A nanobody against a spider Pre-C2HC domain-containing protein

The surface this nanobody covers runs across loops, a short helix and a strand, and offers exposed aromatic rings, several aspartates and some accessible backbone. It belongs to a Pre-C2HC domain-containing protein from Trichonephila clavata, and the sequence shown may be just one domain. Every complex here is a computed structure, and every effect on binding is judged from those models rather than measured.

Target sequence: MKQEFDSIPPLSERPLKVVIKGLLASTDINDIKTDLTNQGFPIIKVAQLTQRQSKFPLPLFMVEIRKHVPDAPDIFDLRKCCYLSVTVDWFRKRPGAT

Starting nanobody: QVQLVETGGGLVQTGGSLRLSCKASGRTSSIQVMGWFRQAPGKERDFVAKIYSRDDYTTYADSVKGRFTISRDNASNMVYLLMNNLKPEDTAVYYCAASLGLRLRGKNGDDANYWGQGTQVTVSS

In silico complex, binder last:
Amino acid sequence: MKQEFDSIPPLSERPLKVVIKGLLASTDINDIKTDLTNQGFPIIKVAQLTQRQSKFPLPLFMVEIRKHVPDAPDIFDLRKCCYLSVTVDWFRKRPGAT
Amino acid sequence: QVQLVETGGGLVQTGGSLRLSCKASGRTSSIQVMGWFRQAPGKERDFVAKIYSRDDYTTYADSVKGRFTISRDNASNMVYLLMNNLKPEDTAVYYCAASLGLRLRGKNGDDANYWGQGTQVTVSS
Repeated sequence: MKQEFDSIPPLSERPLKVVIKGLLASTDINDIKTDLTNQGFPIIKVAQLTQRQSKFPLPLFMVEIRKHVPDAPDIFDLRKCCYLSVTVDWFRKRPGAT
Repeated sequence: QVQLVETGGGLVQTGGSLRLSCKASGRTSSIQVMGWFRQAPGKERDFVAKIYSRDDYTTYADSVKGRFTISRDNASNMVYLLMNNLKPEDTAVYYCAASLGLRLRGKNGDDANYWGQGTQVTVSS
């Protein structure tokens, strides 16, 4: 019990992790980061998800976002990224996923 | 199958404070985000604030940032809106809204699945 609270930052300070769906698997993660940053999202990291065993790139992108940045928009309200219509879900790591 | 009931509205002077409460009942385990909208007379319903059930992630309309605070108690299925430094332009009927998806946006809250009946907030000059 106490170890959890001492070793983990408060939930409000941890980055928000989400998955963007609707982009092509060939999309460059640097283009995603640039696009989202230009829209005002305080992006920490973008990573493409891959299949567990084959490492085949999936059209799913994990994005880490700073919370509590003044004037930052809500990532779940995102409509477009890299000229495509997208949706955003919570990131849920499954066993063996990247 | 979800009911939302707002309480805490009333009349307050400019610069004053109120806390609104929204109680969710019924099949609440599927709610992903809850929030507040407001509608002034003759105007469209407008977004105020929202809070996600999984995380303490919150979002505010620009007009209320720094003055309003949204919070939740998941054990009681309560969402609160603490309104400080109230202004006459905050006068409106305040509605609690809930969504089963992750979106709760737009002036009319088109993504909302459930609405409360609203509570009046009146800020006198």

Numbering is sequential along each chain, with no antibody scheme applied. At the start, the binder's CDR2 gathers K50, Y52 and T59 around target D74, while Y52 and CDR3's L102 lie against target F76 and W90. Each design is compared with the baseline, the best design so far, and mutations are always in the binder.

1. What does Y52->L do in CDR2? Prediction: Computed binding goes down sharply. Tyrosine hydrogen-bonds to target D74 and lies against F76 and W90. Leucine has neither a ring nor a hydrogen-bonding side chain, which may be why the model cannot place this binder reliably.

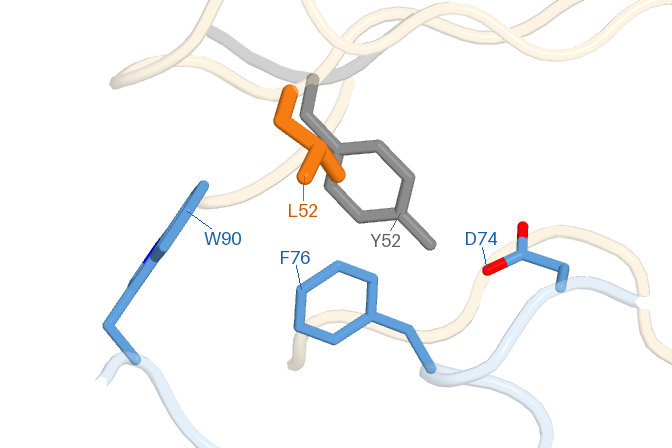
Y52->L beside target D74, F76 and W90, with the old side chain gray, the new one orange and target residues blue. In every panel, a dashed line is a polar contact in that particular model; only those that persist from model to model count as bonds in the text.

2. How does Y52->V fare at the same position? Prediction: This is a much poorer predicted binder, again with an uncertain placement. Valine is short and nonpolar, so it presumably can neither span the target's two rings nor bond to D74.

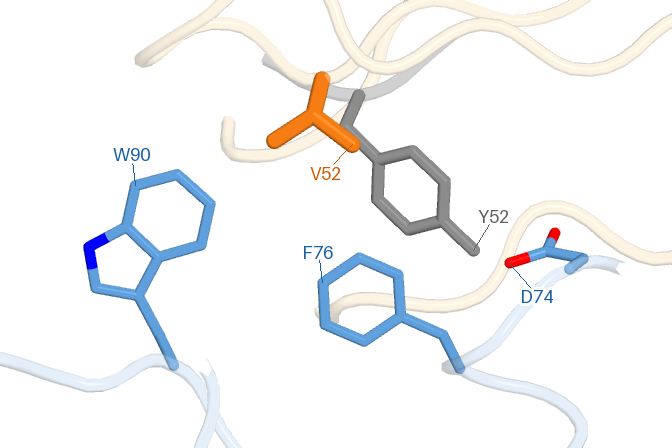
Y52->V with target D74, F76 and W90.

3. What if Y52->L comes with D56->F in CDR2 and R105->G in CDR3? Prediction: Predicted binding is weaker. Binder D56 has no regular partner, whereas R105 hydrogen-bonds to the backbone of target D77, which a glycine has no side chain to do. The drop is smaller than with leucine alone, but no dependable complex emerges to explain why.

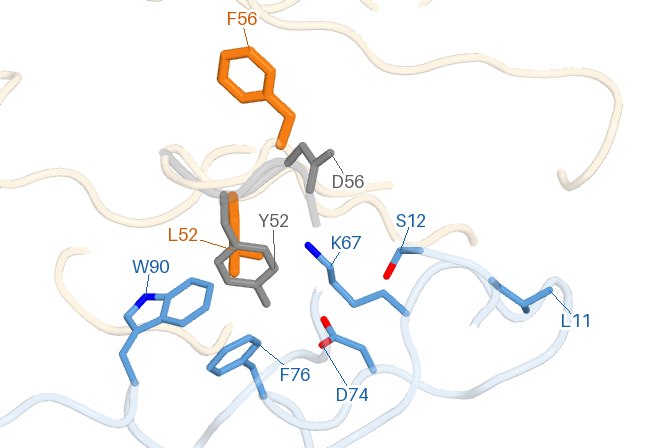
Y52->L and D56->F, with target K67, D74, F76 and W90 among the residues drawn.

4. What follows from Y52->A and Y57->E, both in CDR2? Prediction: Computed binding falls steeply. Y57 touches target L16, D74 and F76 and hydrogen-bonds to the backbone of P73 and I75. The new arrangement is unresolved; plausibly alanine leaves a gap, or glutamate sits badly near acidic D74.

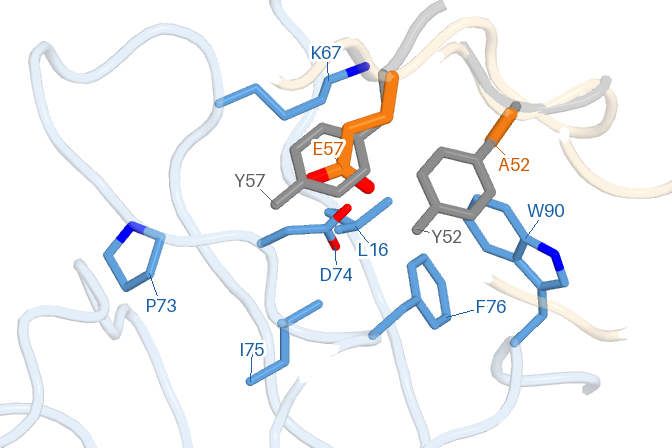
Y52->A and Y57->E laid onto the earlier design's pose, near target L16, D74, F76 and W90.

5. Does D56->S alter predicted binding? Prediction: It stays about the same. Neither aspartate nor serine keeps a consistent hold on the target, so this charge seems to matter little. The starting design remains the baseline.

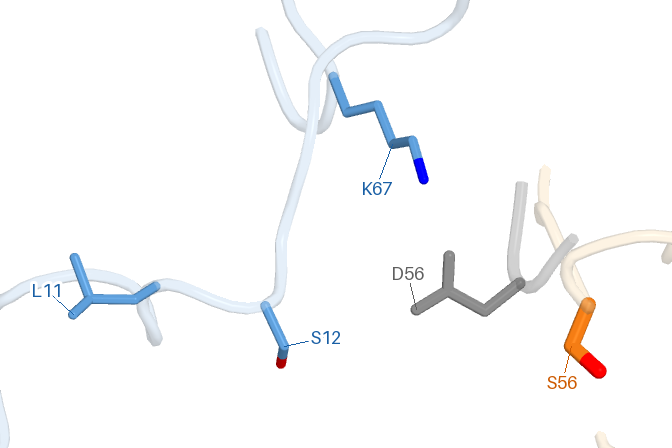
D56->S with target L11, S12 and K67.

6. What happens with T59->F in CDR2? Prediction: Predicted binding is stronger. Threonine hydrogen-bonds to target D74; phenylalanine gives up that bond but rests against both D74 and P73, while binder Y57 loses touch with D74. Aromatic rings sit well against proline, which probably repays the lost bond. F59 enters the baseline.

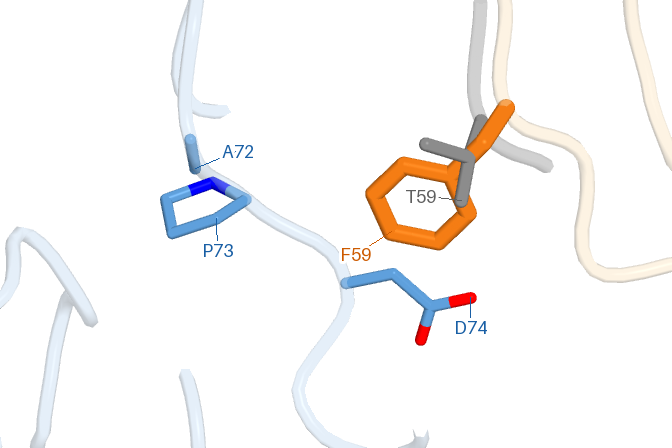
T59->F with target A72, P73 and D74.

7. How do S29->D in CDR1, Y52->H and L102->N work out together? Prediction: They make a better predicted binder. Histidine, a polar ring like tyrosine, keeps the hydrogen bond to target D74 and the contacts with F76 and W90. Asparagine still touches F76, and it hydrogen-bonds to D89 and W90 where leucine only leaned on them. Position 29 stays off the interface, and binder R103 leaves target R79. The added bonds are a plausible cause, though no mutation is isolated. All three carry forward.

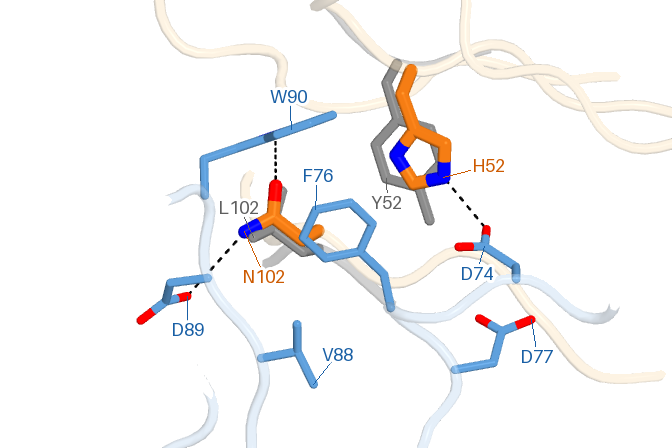
L102->N and Y52->H amid target D74, F76, D89 and W90.

8. What is the effect of Y57->F with F59->V? Prediction: Computed binding goes far down. Without its hydroxyl, residue 57 still touches target L16 and F76 but loses its bond to the I75 backbone. Valine meets D74 but falls short of P73. Binder N102 also trades its bond to W90 for the V88 backbone. Losing the proline contact may matter, but the two mutations cannot be separated.

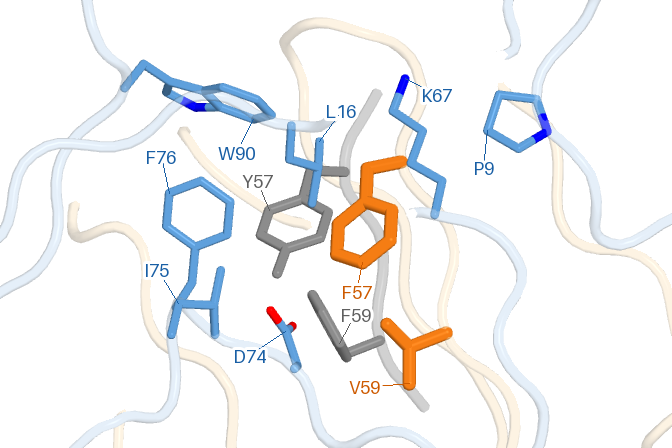
Y57->F and F59->V near target L16, D74, I75 and F76.

9. Where do R54->P and Y57->H in CDR2, plus R103->G in CDR3, lead? Prediction: Predicted binding is much weaker. Proline drops arginine's contact with target W90, and histidine keeps L16 but exchanges I75 and F76 for K67. Glycine forfeits R103's hydrogen bonds to the backbone of F76, L78 and V86. Arginine is well built to engage backbone carbonyls, so that loss could be costly, though both loops change at once.

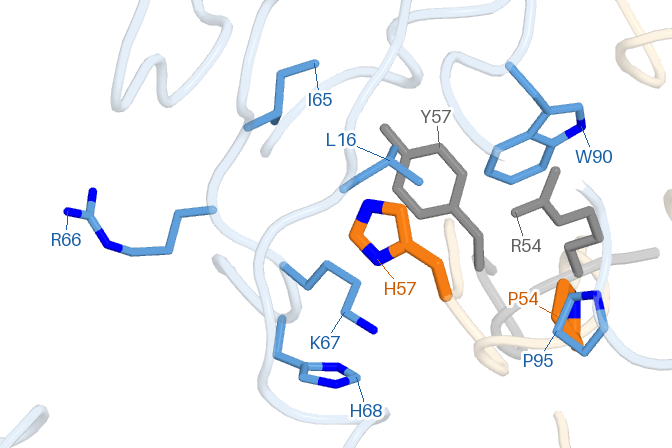
Y57->H and R54->P with target L16, K67 and W90.

10. What about Q32->L in CDR1, K50->H and R105->Y? Prediction: The result is a far poorer predicted binder, with no trustworthy docking. In the baseline, Q32 only grazes target W90, K50 forms salt bridges with D74 and D77, and R105 bonds to the D77 backbone. Histidine is mostly uncharged and tyrosine is neutral, so a likely cause is the removal of positive charge facing these aspartates.

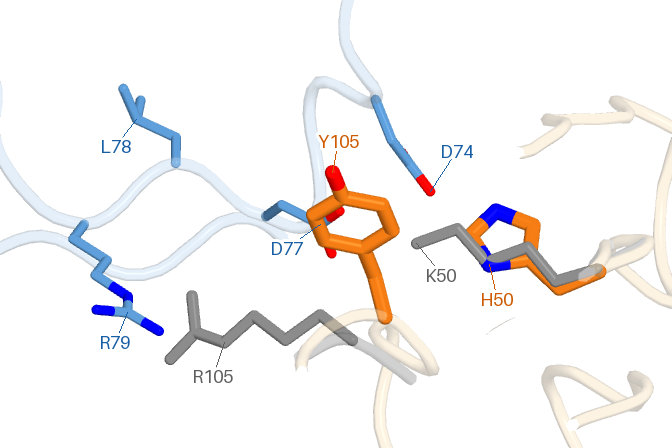
R105->Y and K50->H laid onto the earlier design's pose, beside target D74, D77, L78 and R79.

11. How does L104->K in CDR3 play out? Prediction: Computed binding goes down. Leucine just brushes target D77, whereas lysine lies against R79, another positive residue. The binder settles differently: N102 loses F76 and its bond to W90, and R103 loses its bond to the L78 backbone. The added charge may be unsettling its neighbours in the loop.

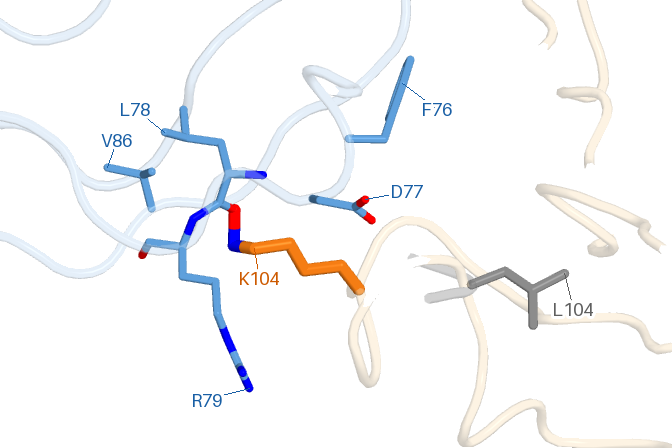
L104->K with the old binder laid onto the new pose, near target F76, D77, L78 and R79.

12. What comes of combining Y57->V, F59->L and L104->V? Prediction: Predicted binding is far weaker. The ring against target L16 and F76 and the ring against P73 both become smaller aliphatic groups, and the marginal residue near D77 is trimmed. The modelled complex is too uncertain to show which change matters.

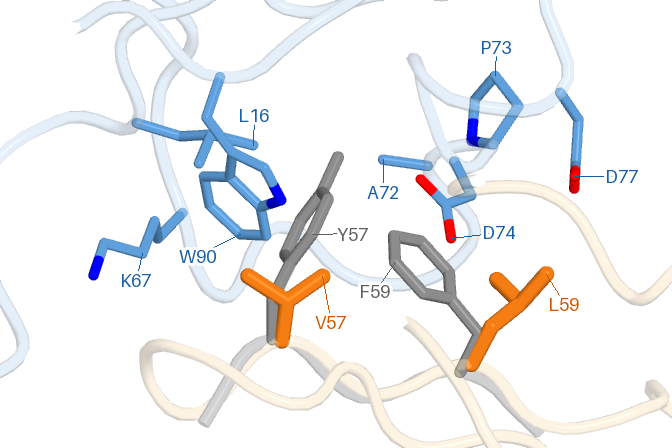
Y57->V and F59->L with target L16, P73 and D74.

13. What does F59->W do alone? Prediction: It gives a poorer predicted binder. Tryptophan keeps target P73 and D74, reaches A72 and adds a hydrogen bond to D74, while binder N102 and R103 gain contacts too. These contacts do not explain the decline, and a fuller interface is no guarantee of stronger predicted binding.

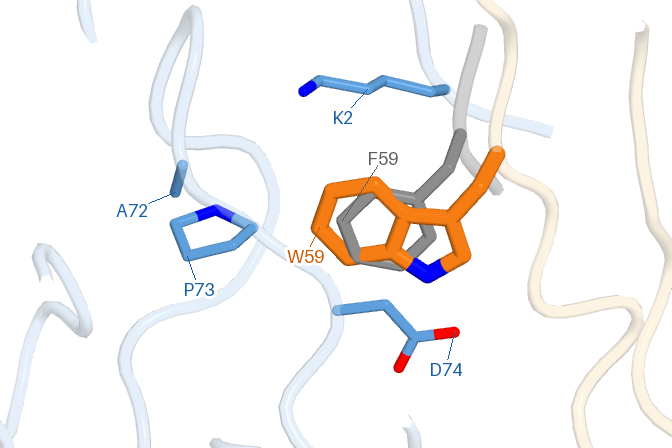
F59->W with target A72, P73 and D74.

14. How does H52->R fare alongside F59->T? Prediction: Computed binding drops a long way. Arginine forms a salt bridge with target D74 and still touches F76 and W90, but threonine loses P73 and scarcely reaches D74. Binder Y57 leaves L16 and F76 for the A72 backbone. Undoing the earlier gain at 59 probably contributes, so arginine's own effect is unclear.

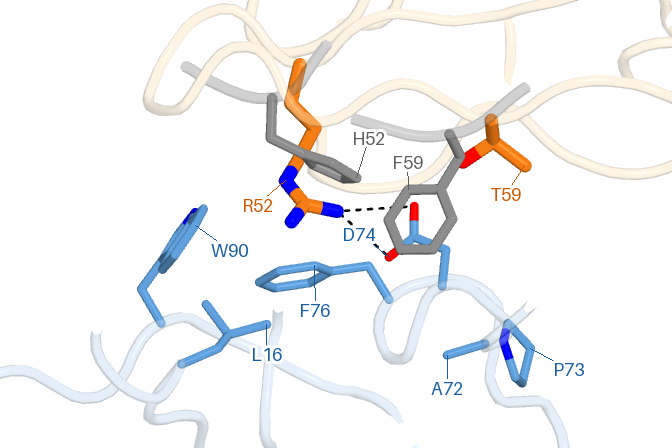
H52->R and F59->T among target P73, D74, F76 and W90.

15. What is the outcome of Y57->S with N108->G in CDR3? Prediction: Predicted binding is stronger. Serine gives up tyrosine's contacts with target L16, I75 and F76, and position 108 has no lasting partner before or after. Elsewhere, binder D55 regains a salt bridge with K67, N102 bonds to the V88 backbone, R103 meets R79, and binder D62 is no longer close to like-charged D71. Perhaps the smaller residues let the loops seat better, though neither is tested alone. Both join the baseline.

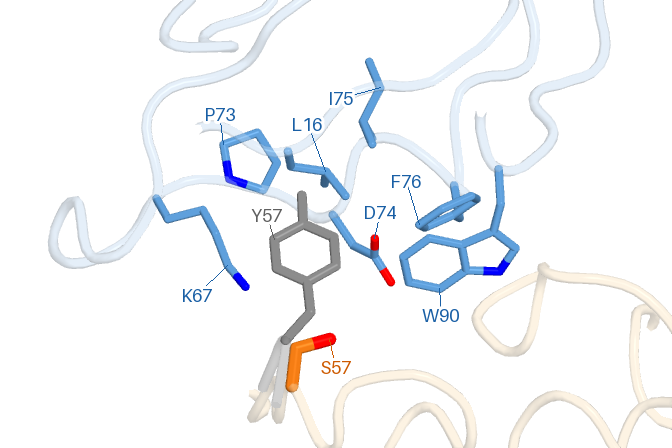
Y57->S with target L16, K67, I75 and F76.

16. What happens when F59->Y accompanies L104->R? Prediction: This is a much poorer predicted binder, and its position on the target is unreliable. Tyrosine adds a hydroxyl to the ring beside target P73 and D74, and arginine replaces a leucine that hardly meets D77. The positive charge recalls lysine at 104, but the hydroxyl may share the blame.

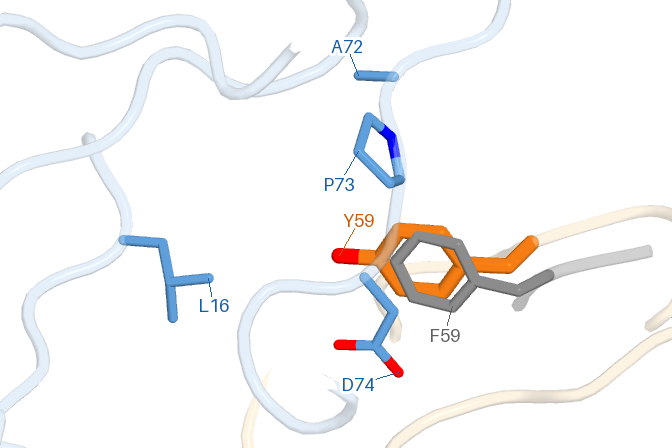
F59->Y with target L16, A72, P73 and D74.

17. What do R54->W and N102->M do together? Prediction: Computed binding goes down markedly. Tryptophan keeps arginine's contact with target W90 and adds F76. Methionine touches F76, D89 and W90 but loses asparagine's hydrogen bonds to V88, D89 and W90. The binder moves, and H52 no longer rests against D74, F76 or W90. The bulkier residues may be crowding it out.

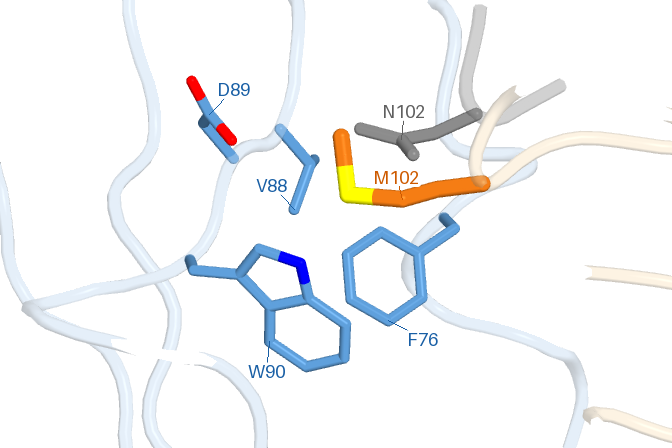
N102->M with target F76, V88, D89 and W90.

The best design overall is design 15, which carries S29->D, Y52->H, Y57->S, T59->F, L102->N and N108->G. Its predicted binding is far stronger than the starting nanobody's, and its interface is modelled with confidence.

Final nanobody: QVQLVETGGGLVQTGGSLRLSCKASGRTDSIQVMGWFRQAPGKERDFVAKIHSRDDSTFYADSVKGRFTISRDNASNMVYLLMNNLKPEDTAVYYCAASLGNRLRGKGGDDANYWGQGTQVTVSS

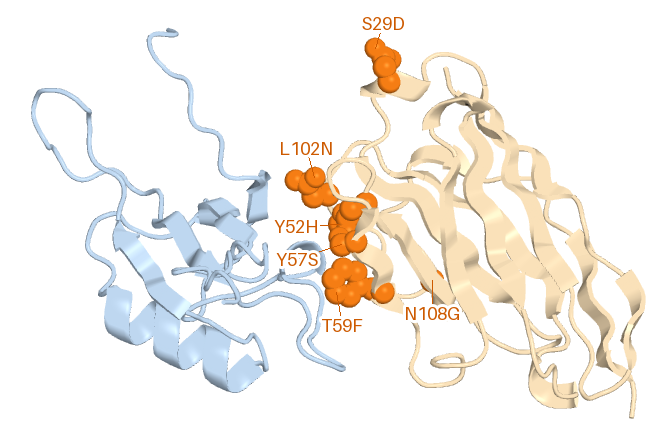
The whole final complex, with the target pale blue, the binder pale orange and side chains that differ from the start as orange spheres.

What does this target want from a binder? At its core of D74, F76 and W90, the predictions favor a ring that can hydrogen-bond at binder position 52, either histidine or tyrosine, with K50 pairing with target D74 and D77. Against target P73 they favor phenylalanine at 59, over both threonine and tryptophan.

The favored CDR3 offers polar groups to the target: N102 bonds to D89, W90 and the V88 backbone, and R103 to the backbone of L78 and V86, while R105 rests against D77. At the rim, binder R54 touches W90, and binder D55, K65 and D111 pair with target K67, D71 and R79 respectively. These roles come from the modelled contacts and from combined mutations, so they are less certain. Position 57 can be as small as serine, at least alongside G108, and 56 accepts aspartate or serine.

The predictions argue against aliphatic residues at 52 and positive charge at 104. More tentatively, they discourage removing the charges at 50 and 103, or putting bulky hydrophobic residues at 54 and 102 together.